# Designing a nanobody against an Actinomycetes helix-turn-helix protein

The surface this nanobody covers spans several helices and their neighbouring loops, mixing charged side chains with hydrophobic ones. It belongs to a helix-turn-helix domain-containing protein from Actinomycetes.

Target sequence: MSTQVAEMWIPTTETFAARLALIRWRMGWNMKEAALACGFPQQVWRGWELHNRSPRHFAEIAQQISERTGVDDYWIMTGKQNAPRPDGPEGIHDGVRPKGFEPPTF

Starting nanobody: QVQLQESGGGLVQAGSSLRLACAATGSISGINTLGWYRQAPGKQRGMVAIISTDGDTAYADSVKGRFTISRDNAKNTVYLQMNSLKPEDTATYYCHAFRTDLDEESYRSEEYWGQGTQVTVSS

Backbone model:
Amino acid sequence: MSTQVAEMWIPTTETFAARLALIRWRMGWNMKEAALACGFPQQVWRGWELHNRSPRHFAEIAQQISERTGVDDYWIMTGKQNAPRPDGPEGIHDGVRPKGFEPPTF
Amino acid sequence: QVQLQESGGGLVQAGSSLRLACAATGSISGINTLGWYRQAPGKQRGMVAIISTDGDTAYADSVKGRFTISRDNAKNTVYLQMNSLKPEDTATYYCHAFRTDLDEESYRSEEYWGQGTQVTVSS
């Protein structure tokens, strides 16, 4: 009988499955609730989270989850934060813009 | 193209009940969930209750045991029965629908929102 000391485990968010679990924790959802709230069939969500399946159309799926949860879609896809965007001062001033000017589109 | 029309909002006293209805019309084939979201001033829009075509439901913790979502498939209408209302339930309530087609070769997702109905619960 061999005696081994188990390697210490450090939680990570390197997998899509782990990121989904973290999102569910943030939202207070079980998997059924998460799937329904994000608009996916329950068995599809379970495949992502329990079986670590990679979704087809990953960017679109991440965006859908992002819109329902407020979690950044690039992070959902990659586990990484987006590069900072060049955000100038608030570019929209409702009452102070010359007539006919539209706010910039990002 | 789907249109969602809400009804049943109003001003009530704490402890009272209201029933919201949301009728879905138009190209409703393929809608996989219908539900209710709410937004109070200064807060983010949040899920209240959702029902799938298979009858599965999900509820926000703050409403479990007090609110019940149901669906009349013949009328394509979803209802939210709200019992034991509290002042913190005061919000604009929005009906929401997803149509998600996620098969092996394609992805299509569309969502639809109603205009919202105000529920105000006075103490």

All structures and binding outcomes here are computed rather than measured. Numbering runs sequentially along each chain, with no antibody scheme. Replacements are always in the binder, and the residues they contact are the target's.

## CDR2 and CDR3 against the helices

Trial 1 combines Ala58Thr, Thr100Ser, Ser106Ala and Ser109Ala. In CDR2, Ala58 rests against target Glu33 and Leu36. In CDR3, Thr100 touches Phe40 and hydrogen-bonds to the Gly39 backbone, Ser106 grazes His57, and Ser109 hydrogen-bonds to Gln64. The variant binds the target far worse, the prediction suggests. No reliable pose emerges, so lost packing and hydrogen bonding are only possible causes.

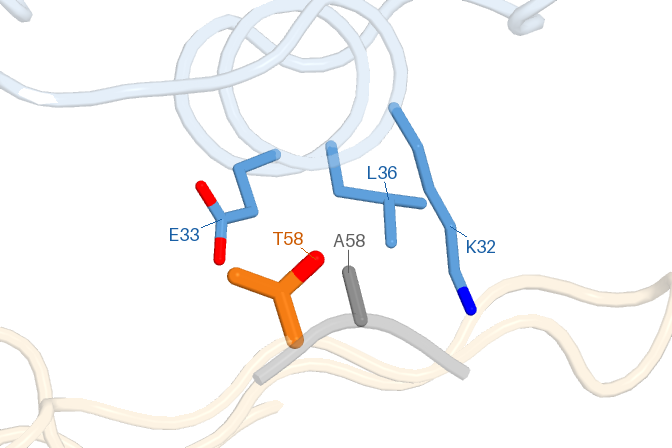
Ala58Thr beside target Lys32, Glu33 and Leu36, with the old side chain gray, the new one orange and target residues blue. Here and below, any dashes link polar atoms that lie close in one sampled model; some don't hold up in repeat predictions, and the text doesn't count them.

Trial 2 makes Thr33Asp, Phe98Asp, Ser106Leu and Tyr107Phe. Thr33 in CDR1 grazes target Leu36, while Phe98 in CDR3 covers Cys38, Gly39 and Arg68. Binder Tyr107 lies against His57, Glu60 and Ile61 and hydrogen-bonds to Gln64. This variant is predicted to bind far less strongly. It cannot be placed confidently, perhaps because a carboxylate is a poor substitute for a packed ring at 98.

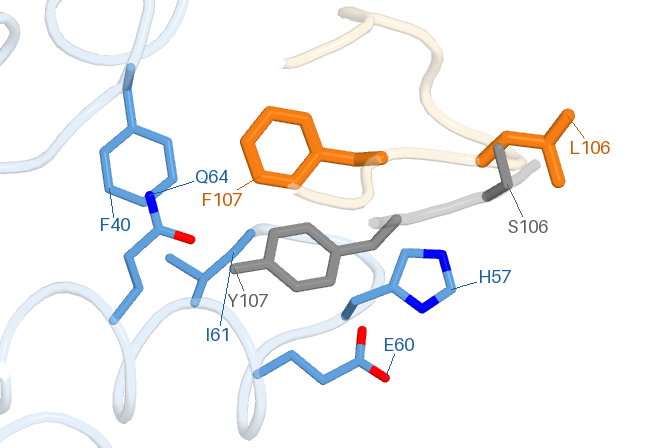
Tyr107Phe and Ser106Leu near target Phe40, His57, Glu60, Ile61 and Gln64.

Trial 3 pairs Ala58Tyr, beside target Glu33 and Leu36, with Tyr107Leu, which removes the ring lying on His57 and Ile61. Computed binding strength seems far lower than for the running best. Again there is no dependable pose, and either crowding at 58 or the missing ring could be responsible.

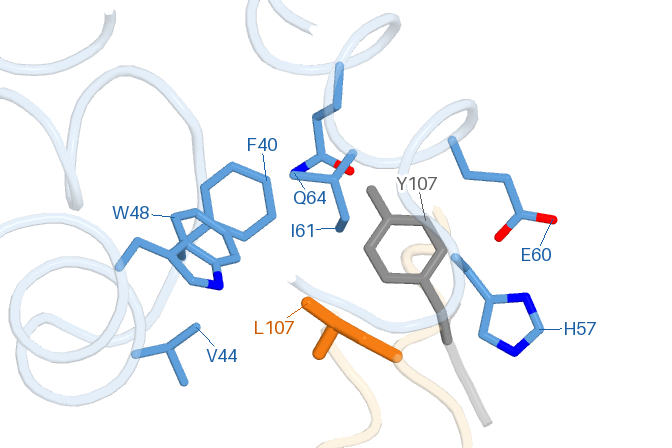
Tyr107Leu among target Phe40, His57, Ile61 and Gln64.

Trial 4 alters the same contacts with Ala58Leu and Tyr107Phe. If tested, it is expected to come out ahead of the running best, and both replacements carry forward. Leu58 reaches target Trp29 and Glu33, while Phe107 gives up the Gln64 bond and adds Phe40. Better hydrophobic packing may outweigh the polar losses, which include binder Lys64's salt bridge to Glu33.

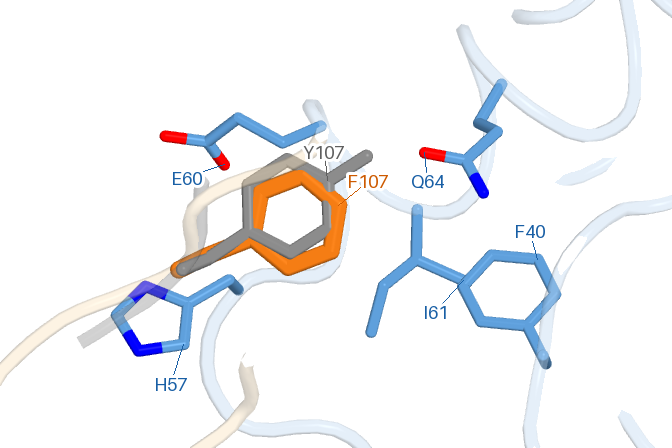
Tyr107Phe with target Phe40, His57, Glu60, Ile61 and Gln64.

## CDR3 and the target loops

Trial 5 makes Thr100Leu and Glu105Ser. Thr100 now hydrogen-bonds to target Gly39 and Gln64 and touches Phe40, while Glu105 only brushes His57. Introducing the pair is predicted to raise binding, so both stay. Leu100 keeps just the Phe40 contact, and Ser105 remains peripheral. A nonpolar partner plausibly suits that ring, although removing the charge at 105 could also contribute.

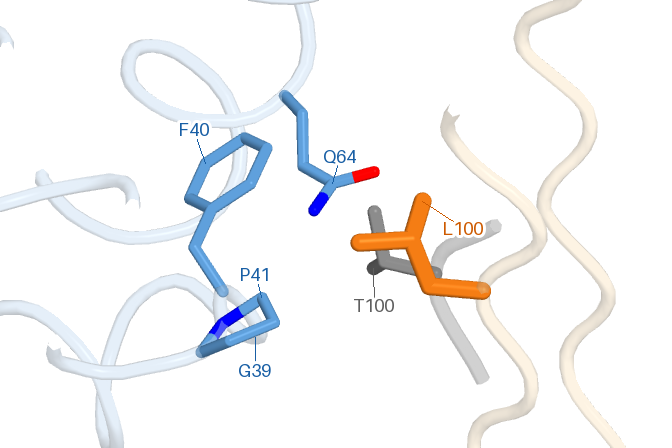
Thr100Leu beside target Gly39, Phe40, Pro41 and Gln64.

Trial 6 combines Leu100Ser, Asp103Leu, Glu104Asp and Ser105Asn. Leu100 sits on target Phe40, Asp103 has a backbone bond to His57, and the other two skim that histidine's loop. The variant is modelled as binding the target worse. Asp104 gains a backbone bond to Arg56, but Ser100 loses Phe40 and Leu103 loses the His57 bond, probably a poor exchange.

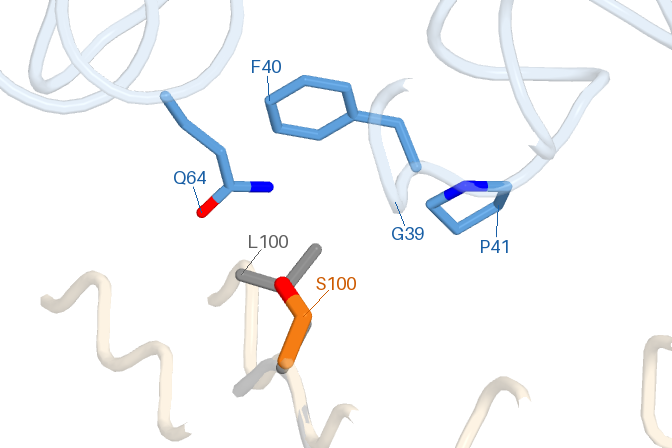
Leu100Ser beside target Gly39, Phe40, Pro41 and Gln64.

Trial 7 makes Asp101Ile, Asp103Thr, Glu104Tyr and Ser109Thr. Asp101 has no stable partner, Asp103 bonds to target His57, Glu104 skims Arg56 and His57, and Ser109 now only brushes Gln64. The variant is predicted to bind more strongly, and all four carry forward. Thr103 keeps its backbone bond, while Ile101 and Thr109 add no contacts. Tyr104 forms backbone bonds to Arg56 and His57, and also lies against and hydrogen-bonds to the arginine. A better seated loop may explain the gain, as may shedding negative charge, but no single replacement can take the credit.

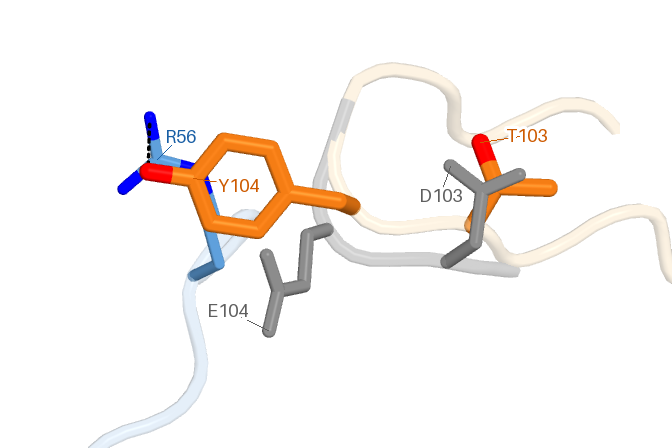
Glu104Tyr and Asp103Thr near target Arg56.

Trial 8 applies Tyr104Ile and Ser106Gly to residues that both make backbone bonds to target His57, with the tyrosine also holding Arg56. Predicted binding strength is far lower than for the running best. The binder shifts, Ile104 has no lasting contact, and Gly106 merely brushes Arg56. Glycine's flexibility could be loosening the loop.

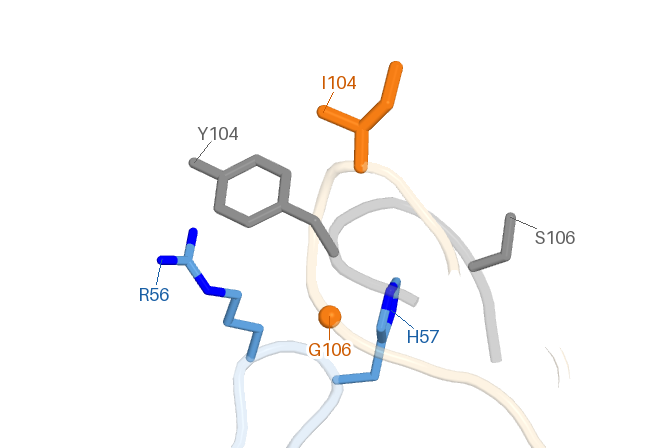
Tyr104Ile and Ser106Gly near target Arg56 and His57.

## Around target Leu36 and Phe40

Trial 9 pairs Ser52Thr with Leu100Ile. Ser52 in CDR2 grazes target Leu36, and Leu100 rests on Phe40. In a test, the pair is expected to fall far behind the running best. Yet Thr52 now meets Leu36, and Ile100 touches Gly39 and Phe40. The contacts do not explain the drop, though branching next to the backbone might strain either site.

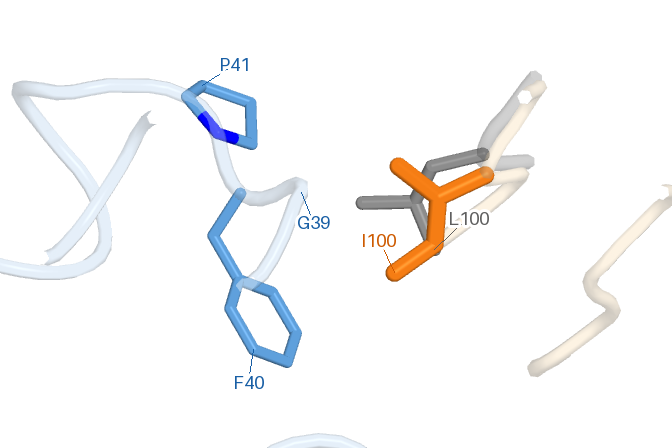
Leu100Ile beside target Gly39, Phe40 and Pro41.

Trial 10 makes Leu100Asn and Phe107Asn, changing both residues that lean on target Phe40. Introducing them is predicted to lower binding greatly. The binder moves, leaving Asn100 against Pro41 and Asn107 without a stable partner. Small polar amides probably cannot cover this hydrophobic patch.

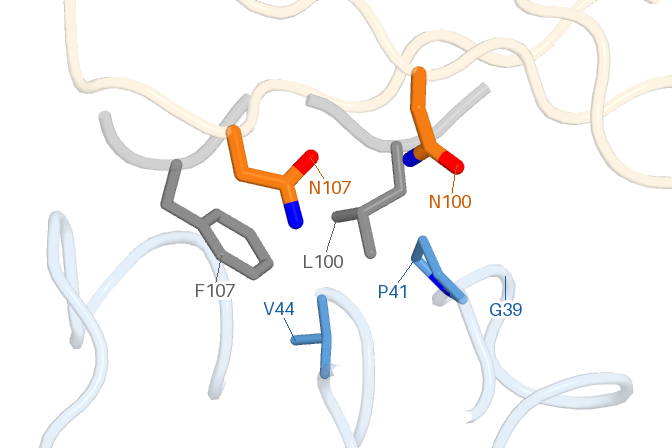
Phe107Asn and Leu100Asn near target Gly39, Pro41 and Val44, with the old binder laid onto the new pose.

Trial 11 combines Leu58Gln and Tyr104Ile. Leu58 now touches target Trp29, Glu33, Ala37 and Phe101, while Tyr104 holds Arg56 and His57. By prediction, the variant binds the target worse. Gln58 retains only Glu33, and Ile104 keeps Arg56 packing and the His57 bond but loses its bonds to the arginine. Either loss could matter. The milder drop than in trial 8 casts suspicion on the glycine there.

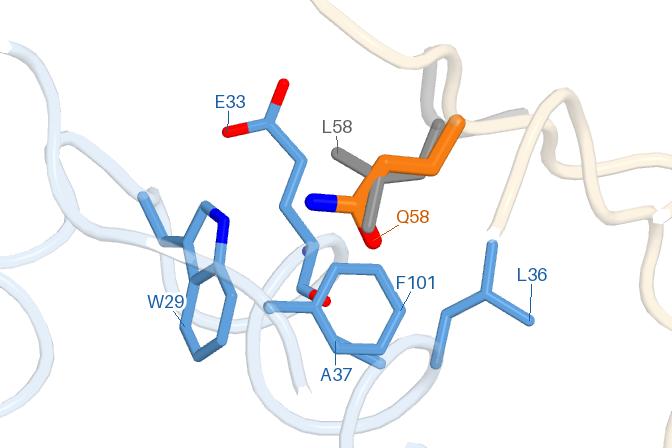
Leu58Gln among target Trp29, Glu33, Leu36, Ala37 and Phe101.

Trial 12 makes Phe98Trp, Thr103Arg, Ser105Thr and Thr109Ser. Phe98 lies on target Gly39 and Gln64, Thr103 bonds to His57, and the others brush His57 and Gln64 respectively. The variant is expected to bind less strongly. Trp98 adds Cys38 and Arg68, Arg103 keeps the backbone bond, and Ser109 bonds to Gln64. Binder Leu58 loses target Phe101, but the contacts offer no clear explanation.

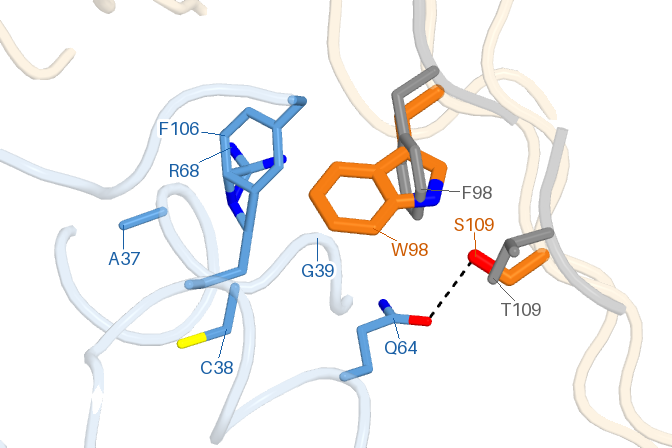
Phe98Trp and Thr109Ser near target Cys38, Gly39, Gln64 and Arg68.

## The target's Arg56 loop and Leu36 helix

Trial 13 pairs Thr33Ala with Tyr104Lys, at residues resting on target Leu36 and Arg56 respectively. Computed binding strength seems level with the running best, which stays unchanged. Ala33 hardly reaches Leu36. Lys104 keeps the His57 backbone bond and lies along Arg56 despite their like charges, suggesting that the ring is dispensable.

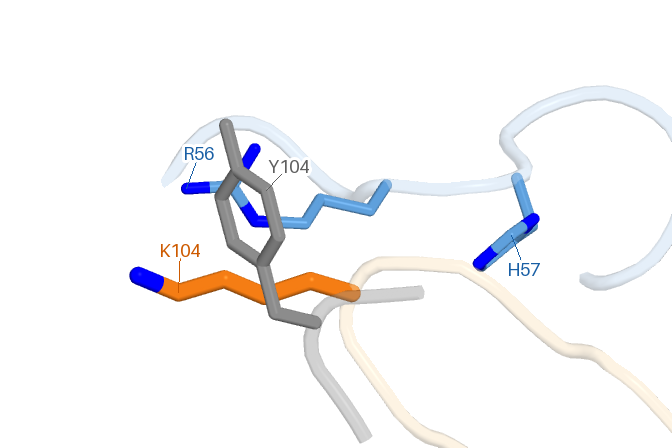
Tyr104Lys beside target Arg56 and His57.

Trial 14 makes Tyr104Glu and Ser106Thr, where the old residues hold target Arg56 and His57. If tested, it is expected to finish level with the running best, and it is not retained. Glu104 forms a salt bridge with Arg56, and both backbone bonds to His57 survive. With either charge tolerated at 104, the backbone likely matters more than the side chain.

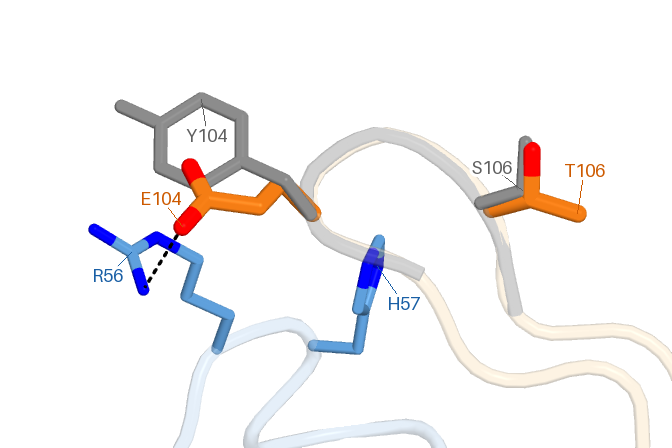
Tyr104Glu and Ser106Thr beside target Arg56 and His57.

Trial 15 combines Ser52Tyr and Ser106Arg. The first serine grazes target Leu36, and the second bonds to His57. Introducing these is predicted to lower binding sharply. No trustworthy pose results, possibly because one or both sites lack room for so large a residue.

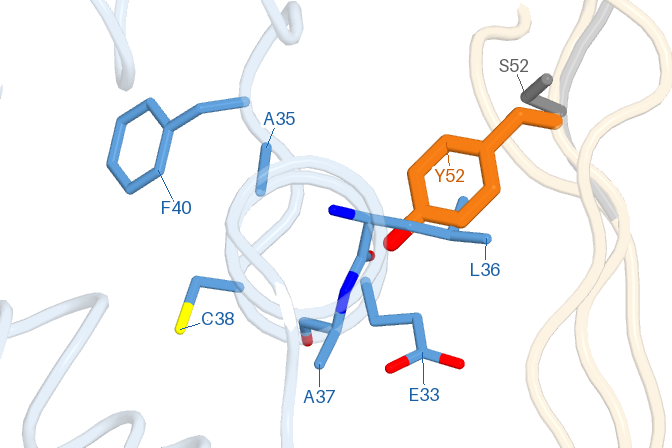
Ser52Tyr near target Glu33, Leu36 and Ala37, with the variant laid onto the earlier design's pose.

Trial 16 makes Thr33Ile and Ser105Trp. Thr33 rests on target Leu36, and Ser105 skims His57. The variant is modelled as binding about equally, so the running best stands. Ile33 adds Gly39, and the framework gains contacts with target Gly100 and Glu102, perhaps offset by Leu58 losing Phe101 and Tyr104 losing its backbone bond to Arg56. Trp105 still only skims His57, which may be why its bulk is tolerated.

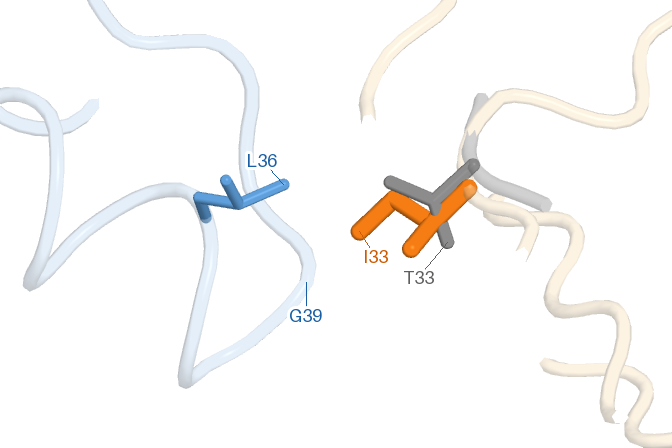
Thr33Ile beside target Leu36 and Gly39.

Trial 17 pairs Leu100Asn with Tyr104Trp, replacing partners of target Phe40 and Arg56. The variant is predicted to bind far less strongly. In a shifted pose, Asn100 meets Pro41, Trp104 finds no lasting partner, and binder Thr103 and Ser106 lose their His57 bonds. The resemblance to trial 10 points toward Leu100Asn without isolating it.

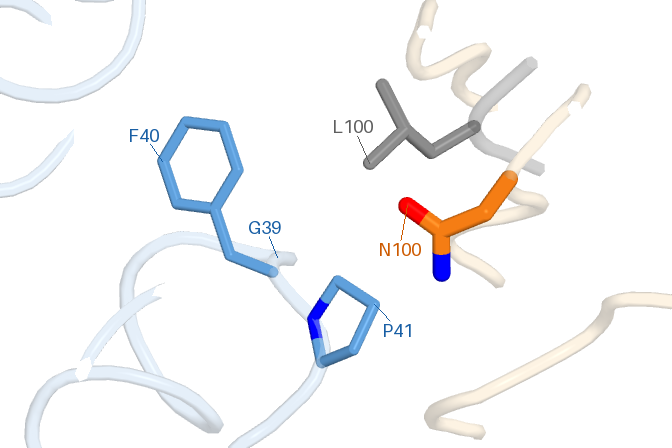
Leu100Asn beside target Gly39, Phe40 and Pro41.

## The whole interface

The overall best is the trial 7 design, carrying Ala58Leu, Thr100Leu, Asp101Ile, Asp103Thr, Glu104Tyr, Glu105Ser, Tyr107Phe and Ser109Thr. It is predicted to bind far better than the start, with moderate confidence in the modelled interface.

Final nanobody: QVQLQESGGGLVQAGSSLRLACAATGSISGINTLGWYRQAPGKQRGMVAIISTDGDTLYADSVKGRFTISRDNAKNTVYLQMNSLKPEDTATYYCHAFRLILTYSSFRTEEYWGQGTQVTVSS

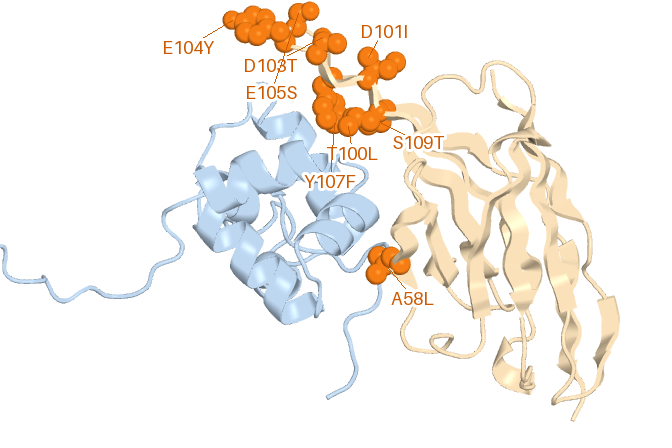
The final complex, with the target pale blue, the binder pale orange and side chains that differ from the start as orange spheres.

The predictions favor hydrophobic side chains of particular shapes: leucine at binder 58 against target Trp29, Ala37 and Phe101, leucine at 100 on Phe40, and phenylalanine at 107 among Phe40, His57 and Ile61. Binder Ile50 and Phe98 extend the packing, and binder Asp56 pairs with target Lys32. They also favor a CDR3 that makes backbone bonds to target His57 from positions 103, 104 and 106, with some side-chain freedom at 104 and 105, as at 33 in CDR1.

Because every trial changes several residues, the cautions are inferences. The predictions favor avoiding polar residues at 58 and 100, isoleucine at 100, loss of the ring at 107, and aspartate or tryptophan at 98. They also favor leaving serine at 52 and keeping serine or threonine at 106.